# Side-chain swaps in a minibinder against glutathione S-transferase kappa

The target was glutathione S-transferase kappa from Pleosporales.

Target sequence: MAGGKITGYLDCVSPYSYFALLSLDKNRALLERHGVEIDIIPVFLGNKPPWTLPAKGAYSSYDSARAKRYFGVPNVQTPSFFPILSLLPQRALGYIKEAHPDKFISVFLSIYAAMWQDGQDVSKPELLFQILHQHFSDAEVDRIMKSAKTAPYKQLLNDKTKEALDRGAFGCPWFIVRNAKGEEEPFFGSDRRPIPLSTWSRCMEIDCRRGGGPGHVELTPPREL

Starting binder sequence: MKTDIISDKEFKELKNNDDSYPKEFKVDEPVWAVFKYKGMYAFAVKDPGDKEFFVFSYPTKKELRLYLESMNSENTLKAKKELLKYLEELK

Backbone model:
């Protein structure tokens, strides 16, 4: 059965990617039941200047507070050590996606939660080890950490970031949503223009015909064009 | 902010560009660079022996300066002073 596809280019340093992945994961069973393929791709593309992020602790745009309540992540805030080079966790996720595809999304969400809810610098090997230990044995965490430092997984991150850039990405989260007819649309999510749930429904032929209709897509064109 | 990936060959070619003025900094493990790139101000990073740089470009010197000044992670602090010093020398 040919279904739609959602490709998501995500970086753990983007809090908007966290909300997008939570939204996607919340709807995952429905999407998969309709034959939608979901392909989440770690990239190194989420570096933003700190002044473009919500203020620590004092921030409460009404939209951000509502998102935190909806996803049950009330403690999301910008860590004091931001920004970081997310190379290590993103490379580790590249290996995990290949070796442990059944755990990949939950591990990515744990890394997001550690950074954006718990204020942990996930670029530090010892902290990343502790996060990974929630999902894997010590022996497998050692393998993950070693693999992340090897040339194949360094190159994988570079290649996937190039792929995202070639498909128009200028930041994260960057999504390519393809319907069952093969028609693709790019979507960029931010705290001011969140990816709406109807975006996911465009992949589901039945739901798009019955409930969505054209014109409820809220995304704007990429800003850097 | 704009992201690119450039090869070592492309980076060497920037040294022949009168407007780019690339300078490398080898602080601990990463190789860092600061330069003018496509009408913007960029820094770049790669691991030693890697064939490609990640390049991050900002429309103004002020924007790149503010980003570099904000660096406060253990894996970025050692480079910060050298990168900021050279950025201020760029026109």
């Amino acid at each position: 059965m040919a279904g739609g596809k959602i490709t998501g280019y995500l970086d753990c340093v983007s809090p908007y990617s966290y909300f997008a992945l939570l939204s996607l994961d919340k709807n995952r069973a429905l999407l998969e039941r309709h034959g939608v393929e979901i392909d989440i791709i770690p990239v190194f593309l989420g570096n933003k200047p700190p002044w473009t992020l919500p203020a620590k602790g004092a921030y409460s745009s009404y939209d951000s507070a509502r998102a935190k309540r909806y996803f049950g992540v009330p403690n999301v805030q910008t860590p004091s050590f931001f920004p970081i080079l997310s190379l290590l966790p993103q490379r580790a996720l590249g290996y995990i996606k290949e070796a442990h595809p059944d755990k990949f999304i939950s591990v990515f969400l744990s890394i997001y939660a550690a950074m954006w809810q718990d204020g942990q610098d996930v670029s530090k090997p010892e902290l990343l080890f502790q996060i990974l230990h929630q999902h894997f044995s010590d022996a497998e965490v050692d393998r993950i950490m070693k693999s992340a430092k090897t040339a194949p997984y360094k190159q994988l991150l570079n290649d996937k970031t190039k792929e995202a850039l070639d498909r128009g990405a200028f930041g994260c989260p960057w999504f390519i949503v393809r319907n069952a007819k093969g028609e693709e649309e790019p979507f960029f999510g931010s705290d001011r223009r969140p990816i709406p749930l109807s975006t996911w429904s465009r992949c589901m032929e039945i739901d798009c015909r019955r409930g969505g209709g054209p014109g409820h897509v809220e995304l704007t064109p990429p800003r850097e064009l | 902010m704009k992201t690119d990936i450039i090869s070592d060959k492309e980076f060497k070619e920037l040294k022949n560009n009168d407007d780019s003025y690339p300078k490398e900094f080898k602080v601990d493990e990463p190789v860092w660079a600061v330069f003018k790139y496509k009408g913007m101000y960029a820094f770049a990073v790669k691991d030693p022996g890697d064939k490609e740089f990640f390049v991050f470009s900002y429309p103004t010197k002020k924007e790149l300066r503010l980003y570099l000044e904000s660096m406060n992670s253990e894996n970025t602090l050692k480079a910060k002073k050298e990168l900021l010093k050279y950025l201020e020398e760029l026109k």

All structures and outcomes here were computed, by predicting each complex and evaluating its interface, and none was measured.

## 1. I5A + D50F

The starting design served as the first baseline. Binder I5, on strand 1, rested against target N158, T161 and K162, while binder D50, in a loop, only grazed target R91 and K154. With both swapped, computed binding went down sharply.

The mutant could not be placed reliably on the target, so there were no new contacts to interpret. Alanine may have removed useful packing, or the phenylalanine ring may have fitted poorly, but the effects could not be separated. Neither swap was kept.

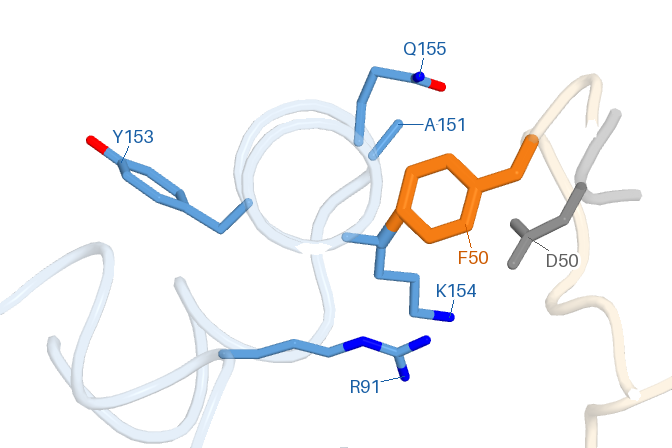
D50F, with the old side chain in gray, the new one in orange, and target R91, A151, Y153, K154 and Q155 in blue. Each close-up shows one of several predicted models, with close polar atoms joined by dashes; some don't hold up in repeat predictions, and the text doesn't count them.

## 2. F43W

Binder F43, on strand 4, had no consistent contact with the target. The tryptophan mutant ranked far higher and became the baseline.

W43 itself only brushed target L85. Elsewhere, binder N72 settled against target F81, binder E74 met target K124, and binder N75 hydrogen-bonded to the backbone of target S123. Binder Y58 and E63 lost their respective contacts with target P49 and W51. The larger ring may have acted indirectly, helping the loop after helix 2 to engage the target.

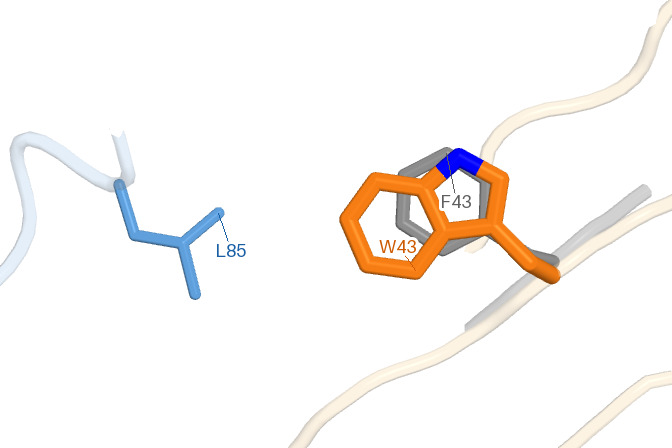
F43W, shown with target L85.

## 3. Y67F + N72T

Binder Y67, on helix 2, lay against target P49 and P83. Binder loop residue N72 touched target F81 and hydrogen-bonded to the backbone of target S80. Together, the swaps left computed binding about level, and neither was carried forward.

F67 retained the proline contacts, while T72 formed hydrogen bonds with the backbone of target F82. Nearby, binder M71 and S73 gained contacts with target P83 and I84, and binder N75 moved its hydrogen bond from target S123 to L85. The loop seemed to have exchanged one workable arrangement for another.

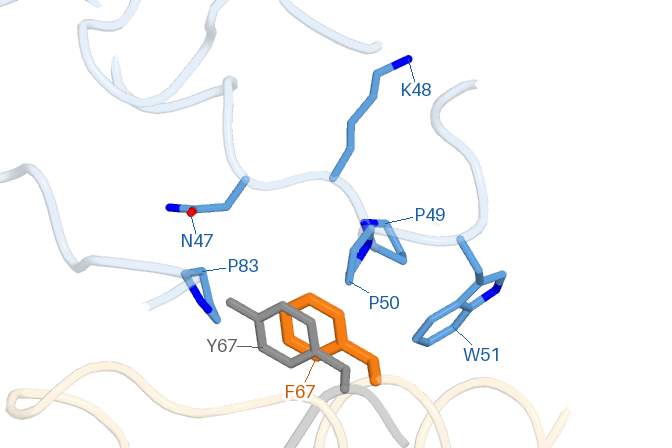
Y67F, with target N47, K48, P49, P50, W51 and P83.

## 4. F54M

Binder F54, on strand 5, nestled among target F44, L87, N158 and T161. Methionine here was expected to hurt binding greatly, so the baseline stood.

M54 still reached target F44 and N158 but no longer met L87 or T161, and binder D47 lost its salt bridge to target K154. Methionine is hydrophobic, but its narrow, flexible chain probably could not fill the space that a broad aromatic ring had occupied.

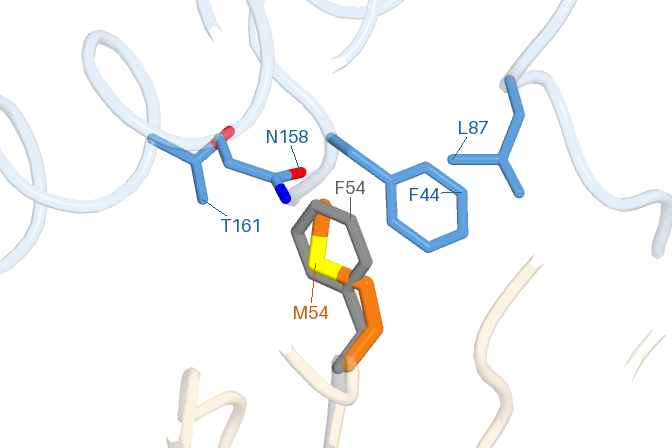
F54M, with target F44, L87, N158 and T161.

## 5. D4S + D50M

Binder D4, on strand 1, made no lasting target contact, and binder D50 lay just within reach of target R91 and K154. Computed binding went up, and both swaps joined F43W in the baseline.

S4 stayed out of contact, whereas M50 lay along target A151, K154 and Q155. Methionine can pack against the carbon-rich stems of lysine and glutamine, which may explain the gain even though binder D47 lost its salt bridge to target K154. However, neither swap was tested alone, and each also removed a negative charge, so the credit belonged to the pair.

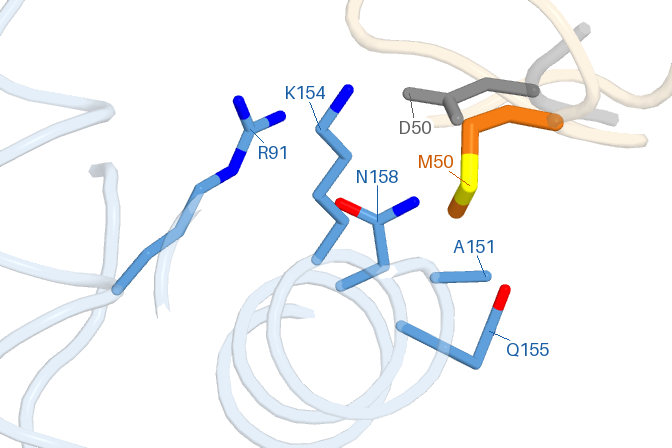
D50M, with target R91, A151, K154, Q155 and N158.

## 6. L90I

Binder L90 sat in a loop near the C-terminus, away from the target. The mutant ranked about the same as the baseline, and leucine stayed. I90 found no target partner either, and exchanging similar side chains outside the interface probably altered little.

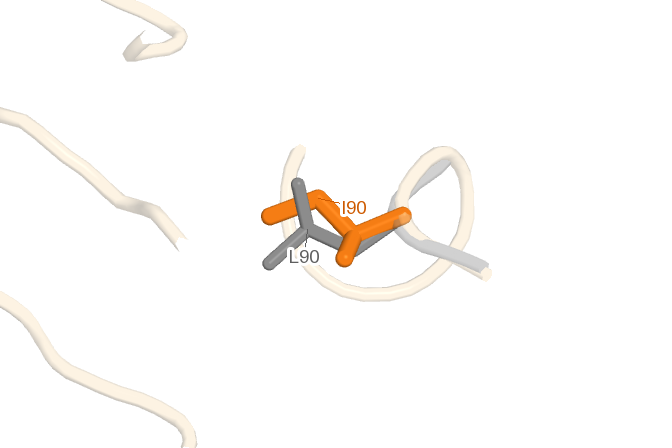
L90I, with no target residue near enough to be drawn.

## 7. Y67P

In this baseline, binder Y67 hydrogen-bonded to target N47 and leaned on target P49, P50, W51 and P83. The proline mutant ranked lower and was set aside.

P67 kept only a glancing contact with target P83, and neighboring binder L66 lost touch with target W51. Proline has little reach and lacks the backbone NH needed for helical hydrogen bonding. Lost packing, a disturbed helix 2, or both could have caused the drop.

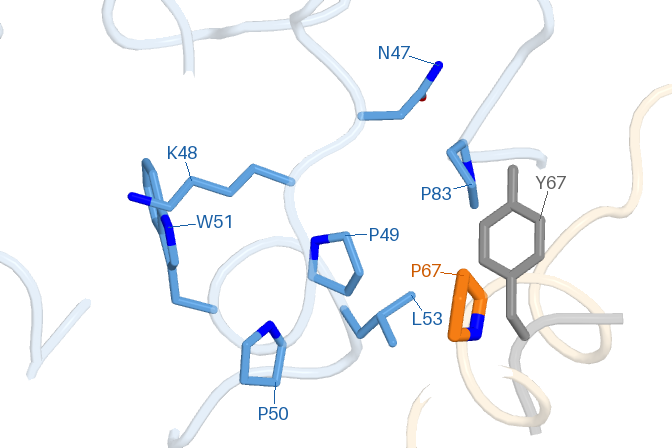
Y67P, with target N47, K48, P49, P50, W51, L53 and P83.

## 8. L66G

Binder L66, on helix 2, rested on target W51. Removing its side chain was expected neither to help nor to hurt, and the baseline was retained.

G66 hardly reached the tryptophan, suggesting that the leucine contact had contributed little. A contact visible in a model need not be one on which the interface depends.

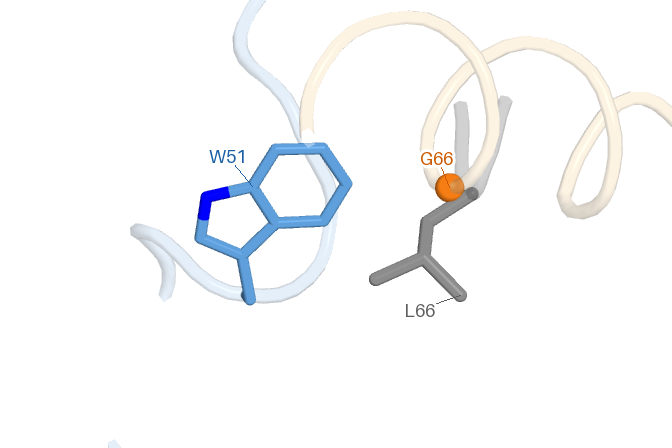
L66G, shown with target W51.

## 9. I5L

Binder I5 lay against N158, T161 and K162 on a target helix. With leucine, computed binding held roughly steady, and the swap was not kept.

L5 touched the same residues, so a hydrophobic side chain of equal size apparently served despite its different branching. Shifts elsewhere, including a restored salt bridge between binder D47 and target K154, brought no net gain.

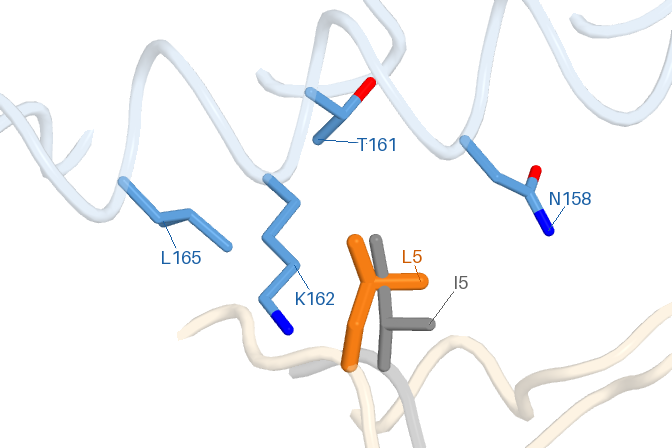
I5L, with target N158, T161, K162 and L165.

## 10. E74D

Binder loop residue E74 formed a salt bridge with target K124 but also sat near the negative charge of target E126. Shortening it to aspartate made no appreciable difference to the ranking, so E74 remained.

D74 preserved the salt bridge, lay against target K124 and was no longer close to target E126. Either acid seemed able to pair with the lysine, and any relief from repulsion was evidently small or offset.

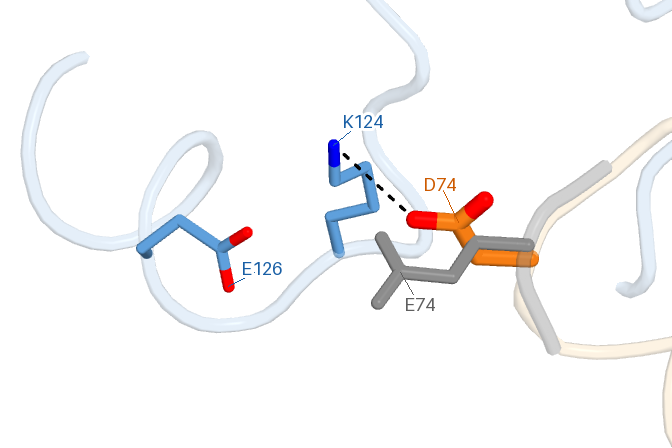
E74D, with target K124 and E126.

## 11. F54D

This swap put a short acid in place of binder F54, whose ring contacted target F44, L87, N158 and T161. The mutant ranked far lower and was dropped.

The binder shifted on the target, and D54 formed salt bridges with target R91 and K154. On strand 1, binder T3 lost target L45, and binder I5 lost target N158 and T161. The new charge pairs apparently could not replace the lost packing. Together with F54M, this pointed to a need for both the shape and the nonpolar surface of the ring.

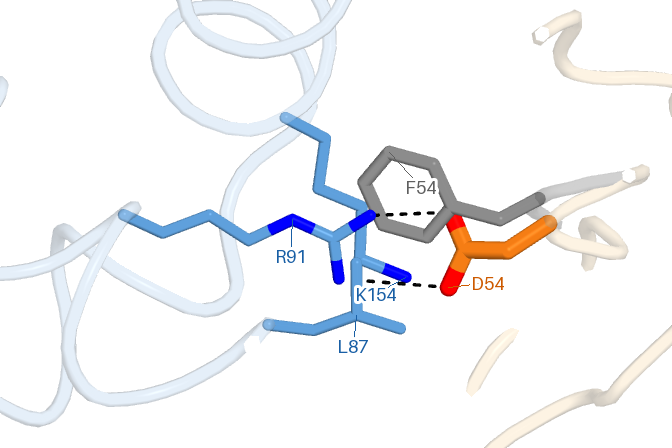
F54D, with the old binder laid onto the new pose and target L87, R91 and K154 drawn.

## 12. P30L

Binder P30, on strand 3, had no regular partner on the target. Leucine was expected to help, and P30L was added to the baseline.

L30 made only light contact with target L85, which binder W43 no longer touched. Binder T3 gained a hydrogen bond to the backbone of target L45, binder I5 reached target L165, and binder D47 regained its salt bridge to target K154, although binder M50 lost target A151. Proline often fits poorly in strands, so replacing it may have let the sheet settle more favorably. The direct contact alone explained little.

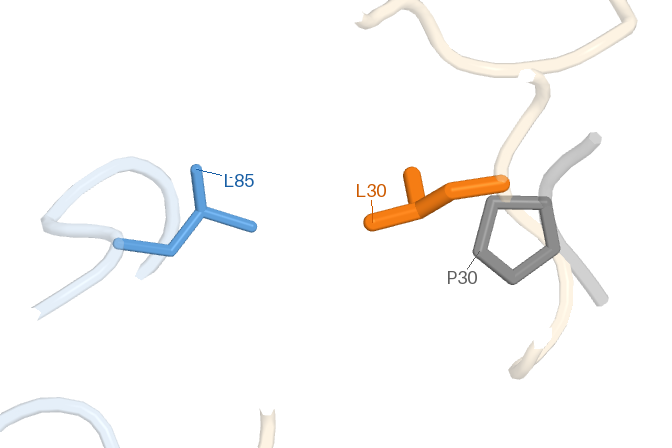
P30L, shown with target L85.

## 13. F53Y

Binder F53 sat beside F54 on strand 5 but made no sustained target contact. Computed binding was essentially unchanged by tyrosine, and the swap was left out.

Y53 did not engage the target either. Consecutive side chains on a strand usually point to opposite faces, which probably explains why this position had so different a role from its neighbor.

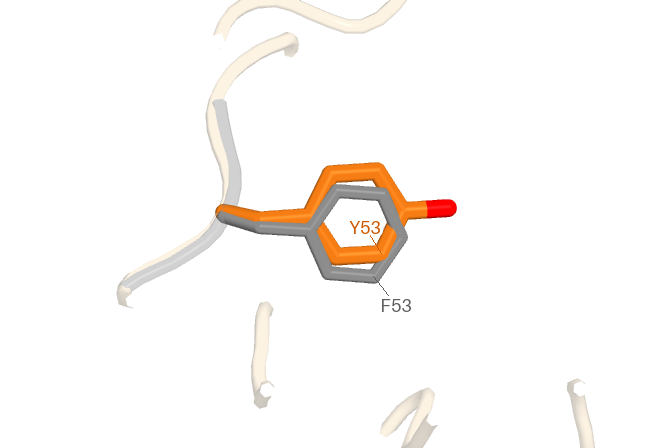
F53Y, with no target residue within drawing range.

## 14. Y67M

Binder Y67 now touched target N47, P50, W51 and P83, with a hydrogen bond to N47. The methionine mutant ranked about level with the baseline, which stayed as it was.

M67 lay against target P49 and P83 without that hydrogen bond. Phenylalanine had also been tolerated, alongside N72T, whereas proline had not. The position therefore seemed to need a sizable, largely nonpolar side chain compatible with a helix, with the hydroxyl and aromatic ring both optional.

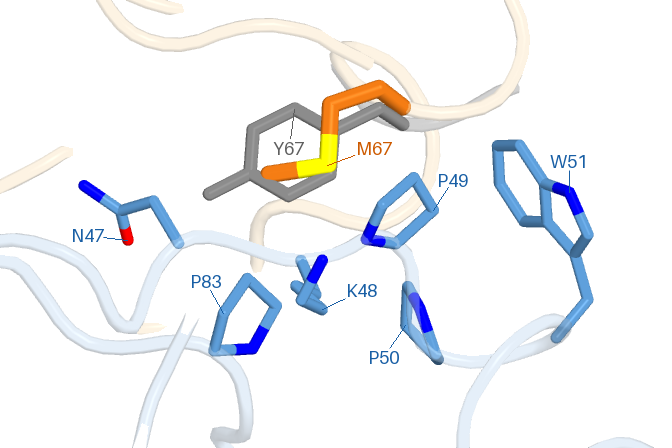
Y67M, with target N47, K48, P49, P50, W51 and P83.

## 15. D47Y

Binder loop residue D47 formed salt bridges with target R91 and K154. When it became tyrosine, computed binding went down, so aspartate was retained.

Y47 contacted target L87, R91 and K154 and hydrogen-bonded to R91, while binder E52 lost its hydrogen bonds to target Q155 and N158. A bulky neutral ring probably suited this positive patch less well than a compact acid, despite the added packing.

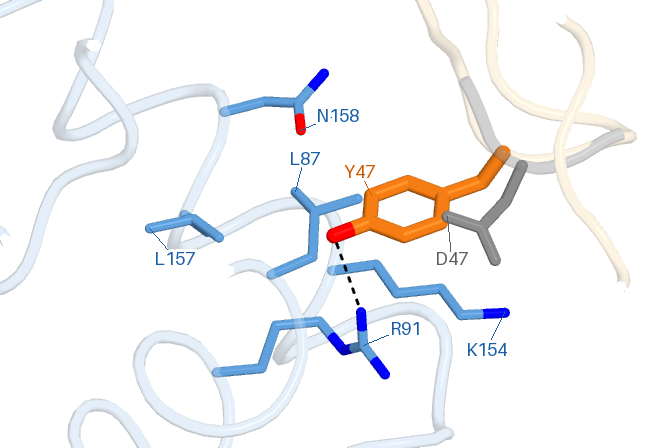
D47Y, with target L87, R91, K154, L157 and N158.

## 16. E52D

Binder E52, on strand 5, hydrogen-bonded to target Q155 and N158 and formed a salt bridge with target K162, while lying near the like-charged target D159. Aspartate was expected to have little effect on binding and was not adopted.

The shorter D52 only skimmed target Q155 and N158. The contacts did not readily explain why losing those polar interactions cost so little. Competition from water and repulsion from target D159 may have limited their value.

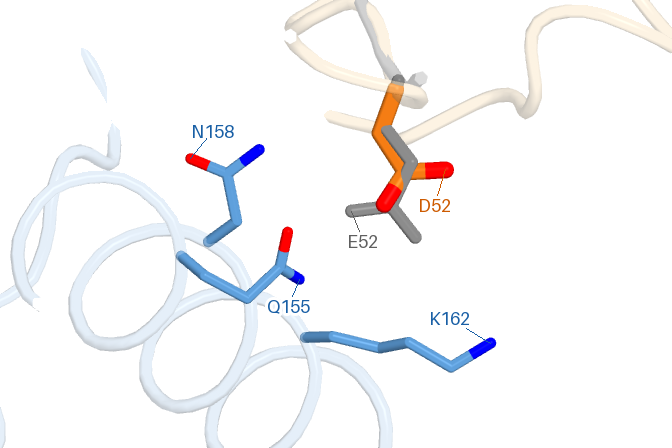
E52D, with target Q155, N158 and K162.

## The resulting design

The best design overall was mutant 12, which carried D4S + P30L + F43W + D50M. It ranked far higher than the start, and its interface was predicted with confidence.

Final binder sequence: MKTSIISDKEFKELKNNDDSYPKEFKVDELVWAVFKYKGMYAWAVKDPGMKEFFVFSYPTKKELRLYLESMNSENTLKAKKELLKYLEELK

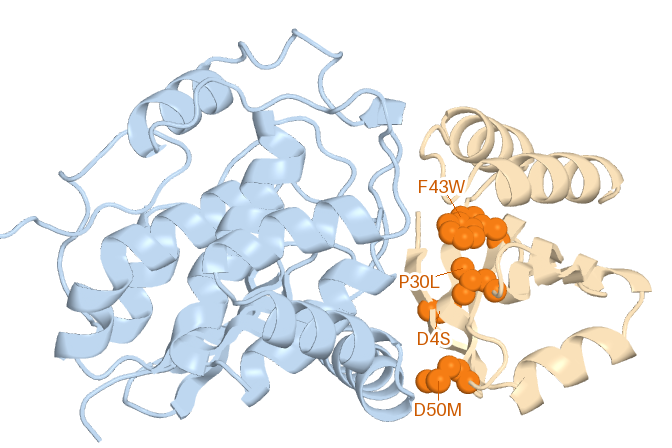
The whole final complex, with the target in pale blue, the binder in pale orange, and side chains that differ from the start as orange spheres.

## What this target wants from a binder

The predictions most clearly favored phenylalanine at binder position 54, against target F44, L87, N158 and T161. They also favored a small acid at binder position 47, facing target R91 and K154. Binder position 5 accepted isoleucine or leucine against the helix bearing target T161, and binder position 67 accepted tyrosine, methionine or, in a paired swap, phenylalanine near target P83.

Around this core, the predictions favored binder W43 and L30 near target L85, probably for indirect reasons, and binder M50 along target K154 and Q155, tested only together with S4. Either acid served at binder positions 52 and 74, and the swaps tried at 53, 66 and 90 mattered little.

The predictions argued against a flexible or acidic replacement for binder F54, proline at 67, a bulky neutral residue at 47, and the combination I5A + D50F. New contacts did not make up for giving away the ring at 54 or the charge at 47.